# Fitting a minibinder to a Fic family protein

A tyrosine stands on a helix of the target, a Fic family protein from Burkholderiaceae, with hydrophobic and acidic side chains nearby. A 91-residue helical minibinder lies across this site. All structures here are modelled, and every verdict on binding is a prediction, not a measurement.

Target sequence: MFDPFGDYETRGYLRNVDGIKDSDEVKYIEHGFFESNLDAALTYLHAIRGSITYLHFLEVHRILFGEFYPWAGHDRHALGVGRLVGKGQRIQFECSELCQRAVEWGLSAGNNPKTMREKPGMVMGAFAWGHPFLDGNGRTMLLVHAELCHRAGFAIN

Starting binder: MLDFRNDEEYPENKARIIKAASRVLLSFRRQGITLEDIMNNPEIREEYAEAVVEEAAGDEADDEFRELVAEIIEERFEFFLLDFLGDLFFQ

Structure prediction before any mutation:
């Protein structure tokens, strides 16, 4: 069971604004905020002039989840929790001290339109390995990756 | 491409309603009313829907907006139930 804040002993849910402990209820509410903030997050990304930075990556997470998770927009290192996190028994992500570097490596590649067109999977893989947040990494990285794809498709022409 | 034409107001209205629904659920939860209570009790579900309408549009809600809220709430409950049942059968 993953409970990095020590708030919940048995359920695999995370600290939220109302201390809700029922995982089905948390899942339902979290999805509602993701779905309702999706367009705002994409609009934010589309409006960025110049390269997409790590701070922009963090801000997408805050836009999506900030009304529900008080830790939204803050990576594992800044929160001082979740130094080592994994998925299942075999997948382990980058340690919290290095998660920013991993994501920035992906962003450096992804901000180059030629590299993004040629190796979009490598860029996604770097985001996935970095895994900067306690949760919501997949949804955040998919939006950032989608914007990078968009830029690369129009930047060629 | 992110700029919507007037004929595409539905995505913006749906997002506004879903956000209101999420906020109202948190408010009900603070009163001790759970998602399960709302899903299983028609009177509580009606109160929930009315609160969502108020949160999303307040005094500006017309009958069409109220019907849209009810439709979206029902759709989200049905999707959630189907996803939950899928998890049960494929564990």
């Amino acid at each position: 069971m993953f409970d990095p804040f020590g708030d919940y002993e048995t359920r695999g849910y995370l600290r939220n604004v109302d201390g809700i402990k029922d995982s089905d209820e948390v899942k339902y509410i979290e999805h509602g905020f993701f779905e309702s903030n999706l367009d705002a997050a994409l609009t934010y990304l589309h409006a960025i002039r110049g390269s997409i930075t790590y701070l922009h990556f963090l801000e997408v997470h805050r836009i999506l989840f900030g009304e529900f998770y008080p830790w939204a927009g803050h990576d594992r290192h800044a929160l001082g929790v979740g130094r080592l996190v994994g998925k299942g028994q075999r997948i382990q992500f980058e340690c919290s001290e290095l998660c920013q570097r991993a994501v920035e490596w992906g962003l450096s590649a992804g901000n180059n339109p030629k590299t993004m067109r040629e190796k979009p999977g490598m860029v996604m893989g770097a985001f996935a390995w970095g895994h900067p947040f306690l949760d919501g990494n997949g949804r955040t990285m998919l939006l950032v990756h989608a914007e990078l794809c968009h830029r690369a498709g129009f930047a060629i022409n | 491409m992110l700029d919507f034409r007037n004929d595409e107001e539905y995505p913006e209205n749906k997002a506004r309603i879903i956000k209101a629904a999420s906020r109202v659920l948190l408010s009900f939860r603070r009163q001790g009313i759970t998602l399960e209570d709302i899903m299983n009790n028609p009177e509580i579900r009606e109160e929930y829907a009315e609160a969502v309408v108020e949160e999303a549009a307040g005094d500006e809600a017309d009958d069409e907006f109220r019907e849209l809220v009810a439709e979206i709430i029902e759709e989200r409950f049905e999707f959630f139930l189907l996803d939950f049942l899928g998890d049960l059968f494929f564990q």

Residues belong to the binder unless marked as the target's. Each variant is built on the reference, the best design so far.

## 1. F79R/F84A

Is predicted binding better after F79R/F84A, or not? Better, yes. On helix 4, F79 has no steady contact, whereas R79 grazes target E35. A84 gives up the packing of F84 on target D24. Arginine plausibly suits these acidic surroundings, but the pose also shifts, so the cause is uncertain. This variant becomes the reference.

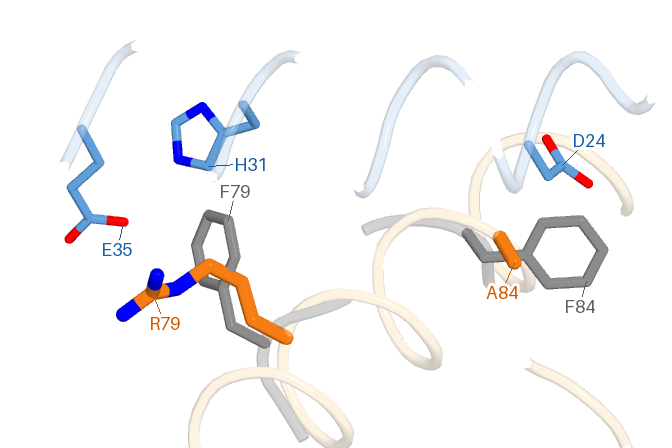
F79R/F84A near target D24, H31 and E35, with old side chains gray, new ones orange and target residues blue. Only one of the repeated predictions is pictured each time, with dashes for its possible hydrogen bonds; the text counts only contacts that most of the models share.

## 2. R79F/F80L

After R79F/F80L, how well does the binder bind? Far less well, the model predicts. F79 loses the light touch on target E35, although R76 gains a salt bridge there. F80 packs on target D24 and Y28, while the smaller L80 reaches only Y28. Either loss could contribute. The reference stays.

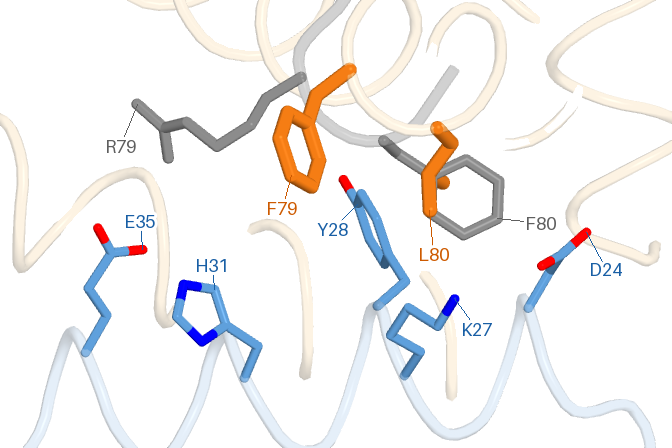
R79F/F80L near target D24, K27, Y28, H31 and E35.

## 3. S22A/R76L

What would you anticipate from S22A/R76L? A decline in predicted binding. On helix 1, A22 keeps serine's packing on target F33 and adds I29. L76 still packs on target Y28 but cannot make arginine's hydrogen bonds to its side chain and backbone. Y48 gains a hydrogen bond to that tyrosine, while F80 leaves it. Neither mutation is kept.

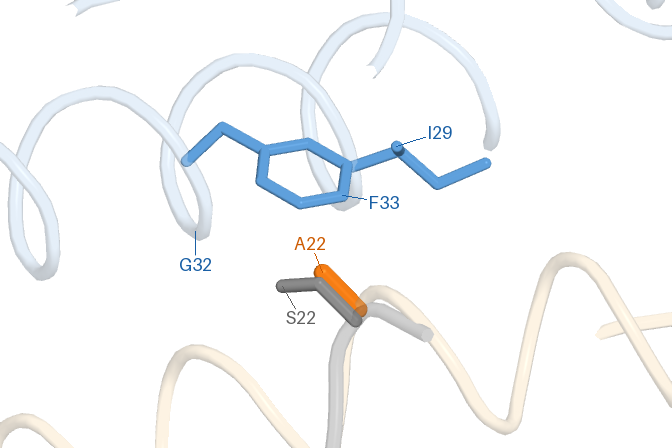
S22A beside target I29, G32 and F33.

## 4. R29M/R76I

How would a binder carrying R29M/R76I fare? It is predicted to do far worse, and the model cannot place it reliably. In the reference, R29 packs on target I20 and E25 and forms a salt bridge with E25. Methionine lacks that charge, and isoleucine lacks the hydrogen-bonding groups that R76 offers target Y28. Both are dropped.

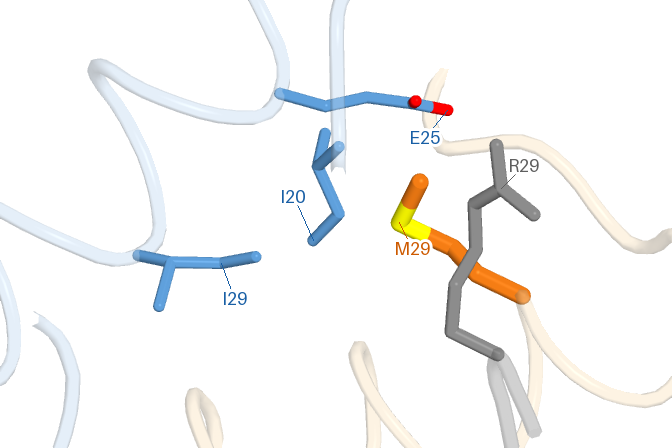
R29M beside target I20, E25 and I29.

## 5. R23N/L25I/L26I

Should R23N/L25I/L26I be expected to bind better or worse than the reference? Worse. The isoleucines preserve the leucines' contacts on target Y28, I29, F33 and F68. Neutral N23 loses the salt bridge to target E67, although K19 takes it over, and R29 packs less on target E25. With so much retained, the contacts do not clearly explain the decline. The reference stands.

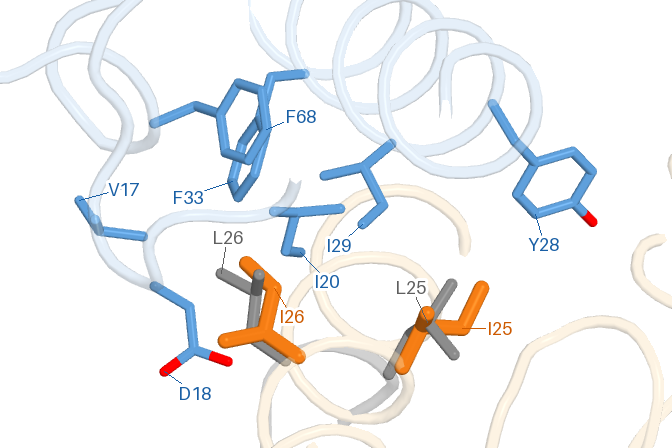
L25I/L26I among target V17, D18, I20, Y28, I29, F33 and F68.

## 6. R29K/L35H/F80N

Does R29K/L35H/F80N improve predicted binding, or not? No, it is far worse, with no dependable pose. Lysine keeps the charge of R29 but has a different tip to offer target E25. L35, on helix 2, and F80 both pack on target Y28 in the reference, so polar replacements may strip away its hydrophobic cover. The variant is discarded.

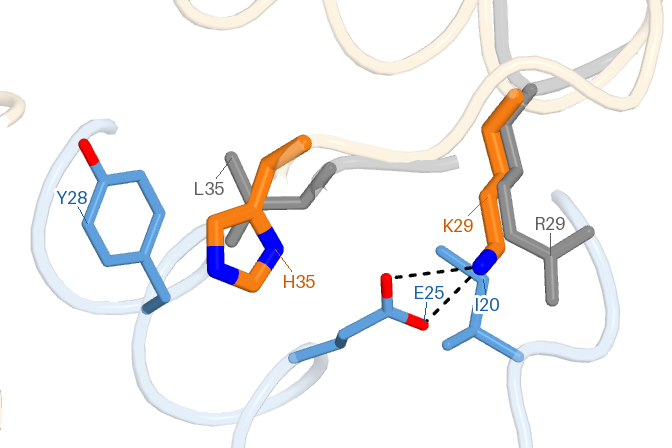
R29K/L35H near target I20, E25 and Y28.

## 7. L25S/L26Y/R79E

How well does the binder bind with L25S/L26Y/R79E? Probably far less well, as the model finds no convincing placement. Serine shrinks the side chain covering target Y28 and I29. Tyrosine brings bulk and a hydroxyl to the greasy patch of target I29, F33 and F68, and E79 would put like charge near target E35. Any of these could be responsible, and none is kept.

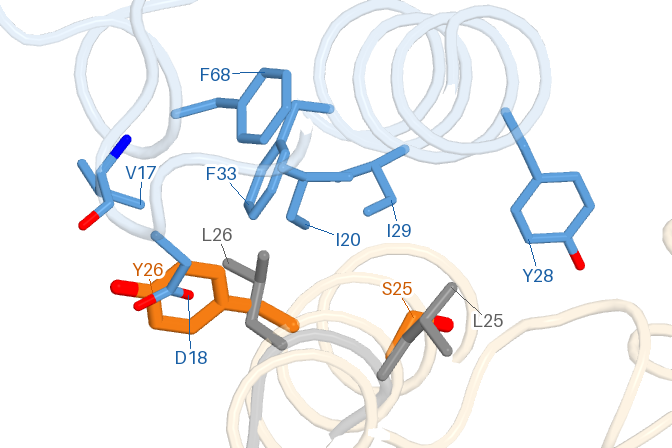
L25S/L26Y laid onto the earlier pose, with target V17, D18, I20, Y28, I29, F33 and F68.

## 8. A15H/K19H

What outcome would you expect from A15H/K19H? A predicted decline. On helix 1, H15 adds a hydrogen bond to target D39, and H19 trades lysine's hydrogen bond to target N37 for one to E67. Meanwhile, R23 and R29 lose packing on target E67 and E25, respectively. The new rings may gain contacts at their neighbors' expense. The reference is unchanged.

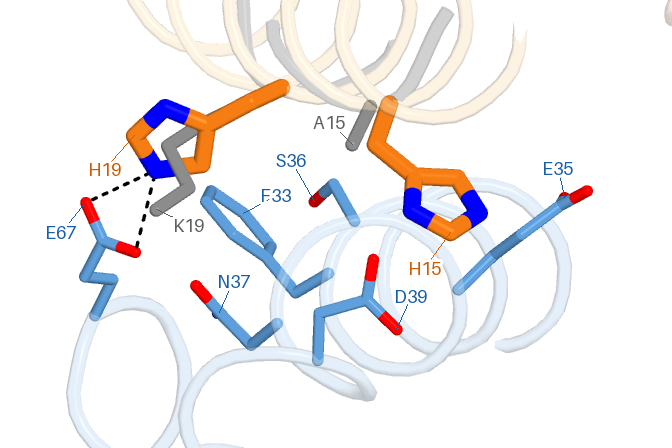
A15H/K19H near target F33, E35, S36, N37, D39 and E67.

## 9. L25E/R76K

Were the binder to carry L25E/R76K, how would it compare? Far worse, by prediction, with no trustworthy pose. Glutamate would press a charge against target Y28 and I29, close to acidic E25, which is probably costly. Lysine may also fail to reproduce the hydrogen bonds from R76 to target Y28. Neither carries forward.

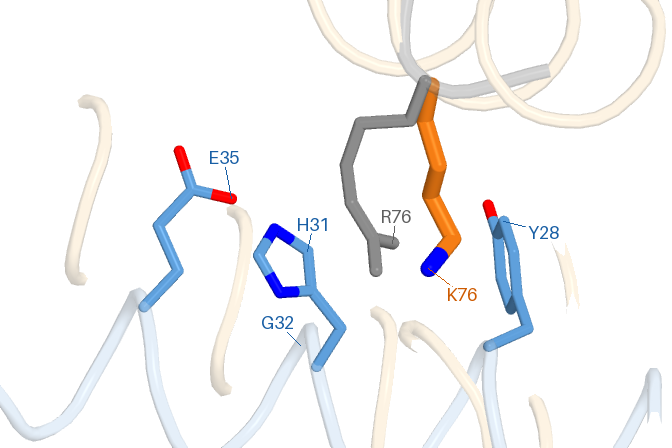
R76K laid onto the earlier pose, with target Y28, H31, G32 and E35.

## 10. P11R/L25F/D87R

Should P11R/L25F/D87R bind better or worse than the reference? Better, according to the model. F25 keeps leucine's packing on target I29 and exchanges Y28 for E25. The charge reversal at 87 swaps a salt bridge with target K27 for one with D24. Position 11 makes no steady contact either way. Added positive charge may suit this acidic face, but no mutation is tested alone. All three enter the reference.

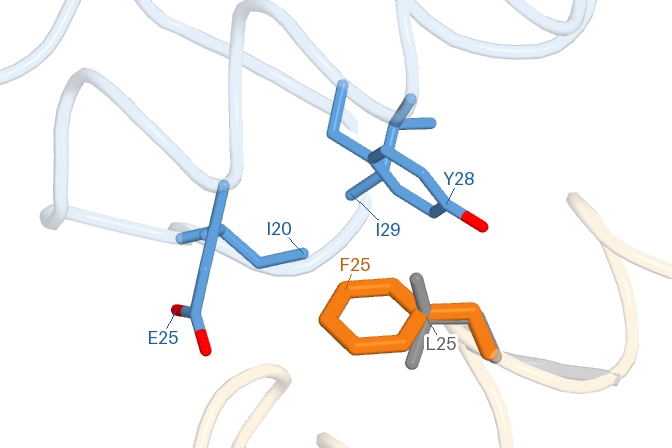
L25F beside target I20, E25, Y28 and I29.

## 11. F25L/L35M/F77L

Is binding predicted to be better after F25L/L35M/F77L, or not? No, it is worse. L25 moves from target E25 back to Y28. M35 loses both packing and a backbone hydrogen bond to target E25, and L77 only brushes target Y28, where phenylalanine packs. R76 also trades its hydrogen bonds to that tyrosine for a salt bridge with target E35. The grip on this helix seems looser, and the reference stays.

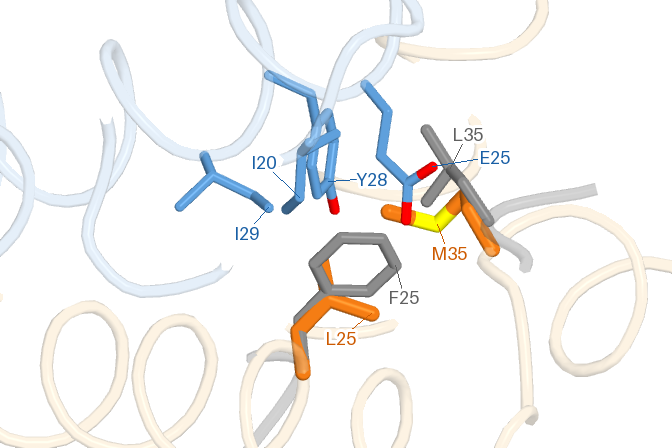
F25L/L35M near target I20, E25, Y28 and I29.

## 12. K14Y/K19S

After K14Y/K19S, how well does the binder bind? Far less well, by prediction. Y14 gains a hydrogen bond to target E35, which lysine only grazes. Short S19, however, loses the hydrogen bond to target N37 and barely reaches S36, while I18 and R23 also lose packing. Removing two positive charges may hurt as well. Both mutations are dropped.

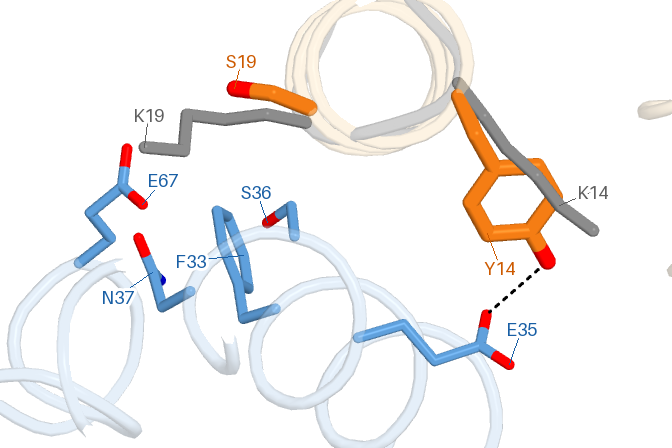
K14Y/K19S near target F33, E35, S36, N37 and E67.

## 13. I18F/T34S/R76L

What would you anticipate from I18F/T34S/R76L? A predicted improvement. F18 lays a broader surface on the same target residues, G32, E35 and S36, where glycine plausibly leaves room for a ring. In the loop, S34 skims target E25 as threonine does. L76 gives up its hydrogen bonds to target Y28, but Y48 supplies one and F25 now packs there. S22 gains a hydrogen bond to the backbone of target I29, while K19, R23 and L26 each lose a contact.

R76L also appears in the weaker variant 3, so its company seems to matter. This variant becomes the reference.

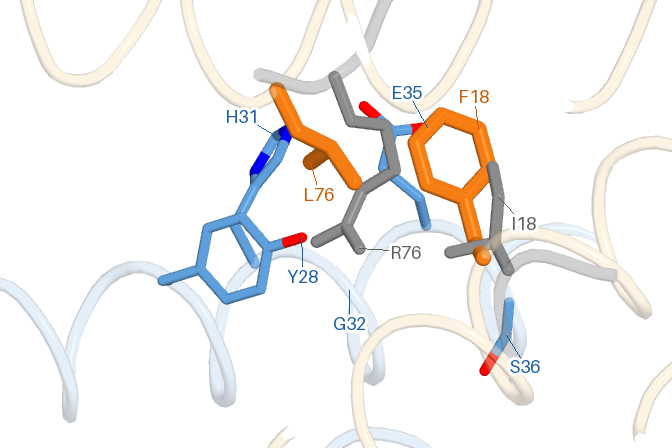
I18F/R76L near target Y28, H31, G32, E35 and S36.

## 14. F25L/R79F/F80Y

How would F25L/R79F/F80Y fare against the reference? Likely worse. L25 loses the ring's contact with target E25. F79 packs on target K27 and H31, where arginine packs on H31 alone, but it removes a positive charge. Y80 stays on target D24, and D83 now sits close to that like charge. Lost packing and repulsion may both contribute. The reference holds.

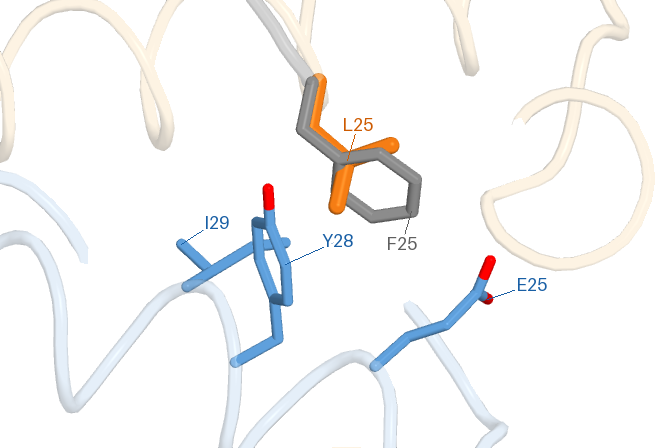
F25L beside target E25, Y28 and I29.

## 15. S22A/E64S

Should S22A/E64S be expected to bind better or worse? Worse. A22 still packs on target I29 and F33 but has no hydroxyl to hydrogen-bond with the I29 backbone. Position 64, on helix 4, has no steady contact before or after. S22A is therefore the likelier cause, consistent with variant 3, though it is never isolated. Neither mutation is kept.

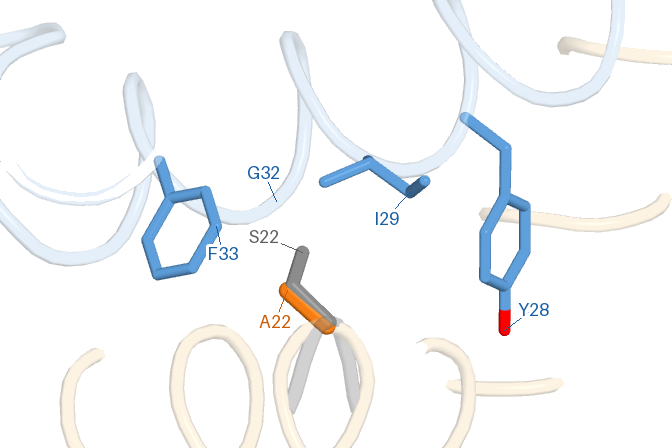
S22A beside target Y28, I29, G32 and F33.

## The best design

Variant 13 is the best overall, with a confidently modelled interface and far better predicted binding than the start. It carries P11R/I18F/L25F/T34S/R76L/F79R/F84A/D87R.

Final binder: MLDFRNDEEYRENKARIFKAASRVFLSFRRQGISLEDIMNNPEIREEYAEAVVEEAAGDEADDEFRELVAEIIEELFERFLLDALGRLFFQ

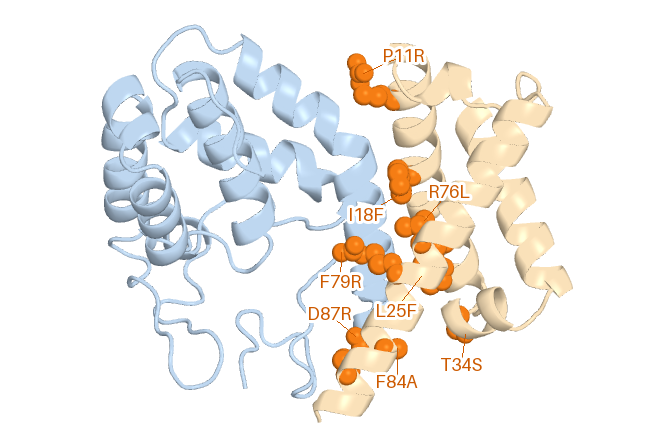
The final complex, with the target pale blue, the binder pale orange and side chains that differ from the start as orange spheres.

## What this target wants

The predictions favor hydrophobic cover for target Y28, I29 and F33, supplied by F25, L26, L35, L76 and F77, with Y48 hydrogen-bonding to the tyrosine. They also favor a ring at 18 over target G32, serine at 22 against the I29 backbone, and phenylalanine at 80 on target D24.

Around this core, the favored design answers the target's acids with arginines. R11 pairs with target D39, R23 with E67, R29 with E25, R30 with D18 and R87 with D24, while R79 rests on target H31.

The predictions disfavor small polar or acidic residues at 25, replacing K19, R29 or L35, and shrinking the rings at 77 and 80. Because mutations are always tested in groups, these preferences are inferences from combinations.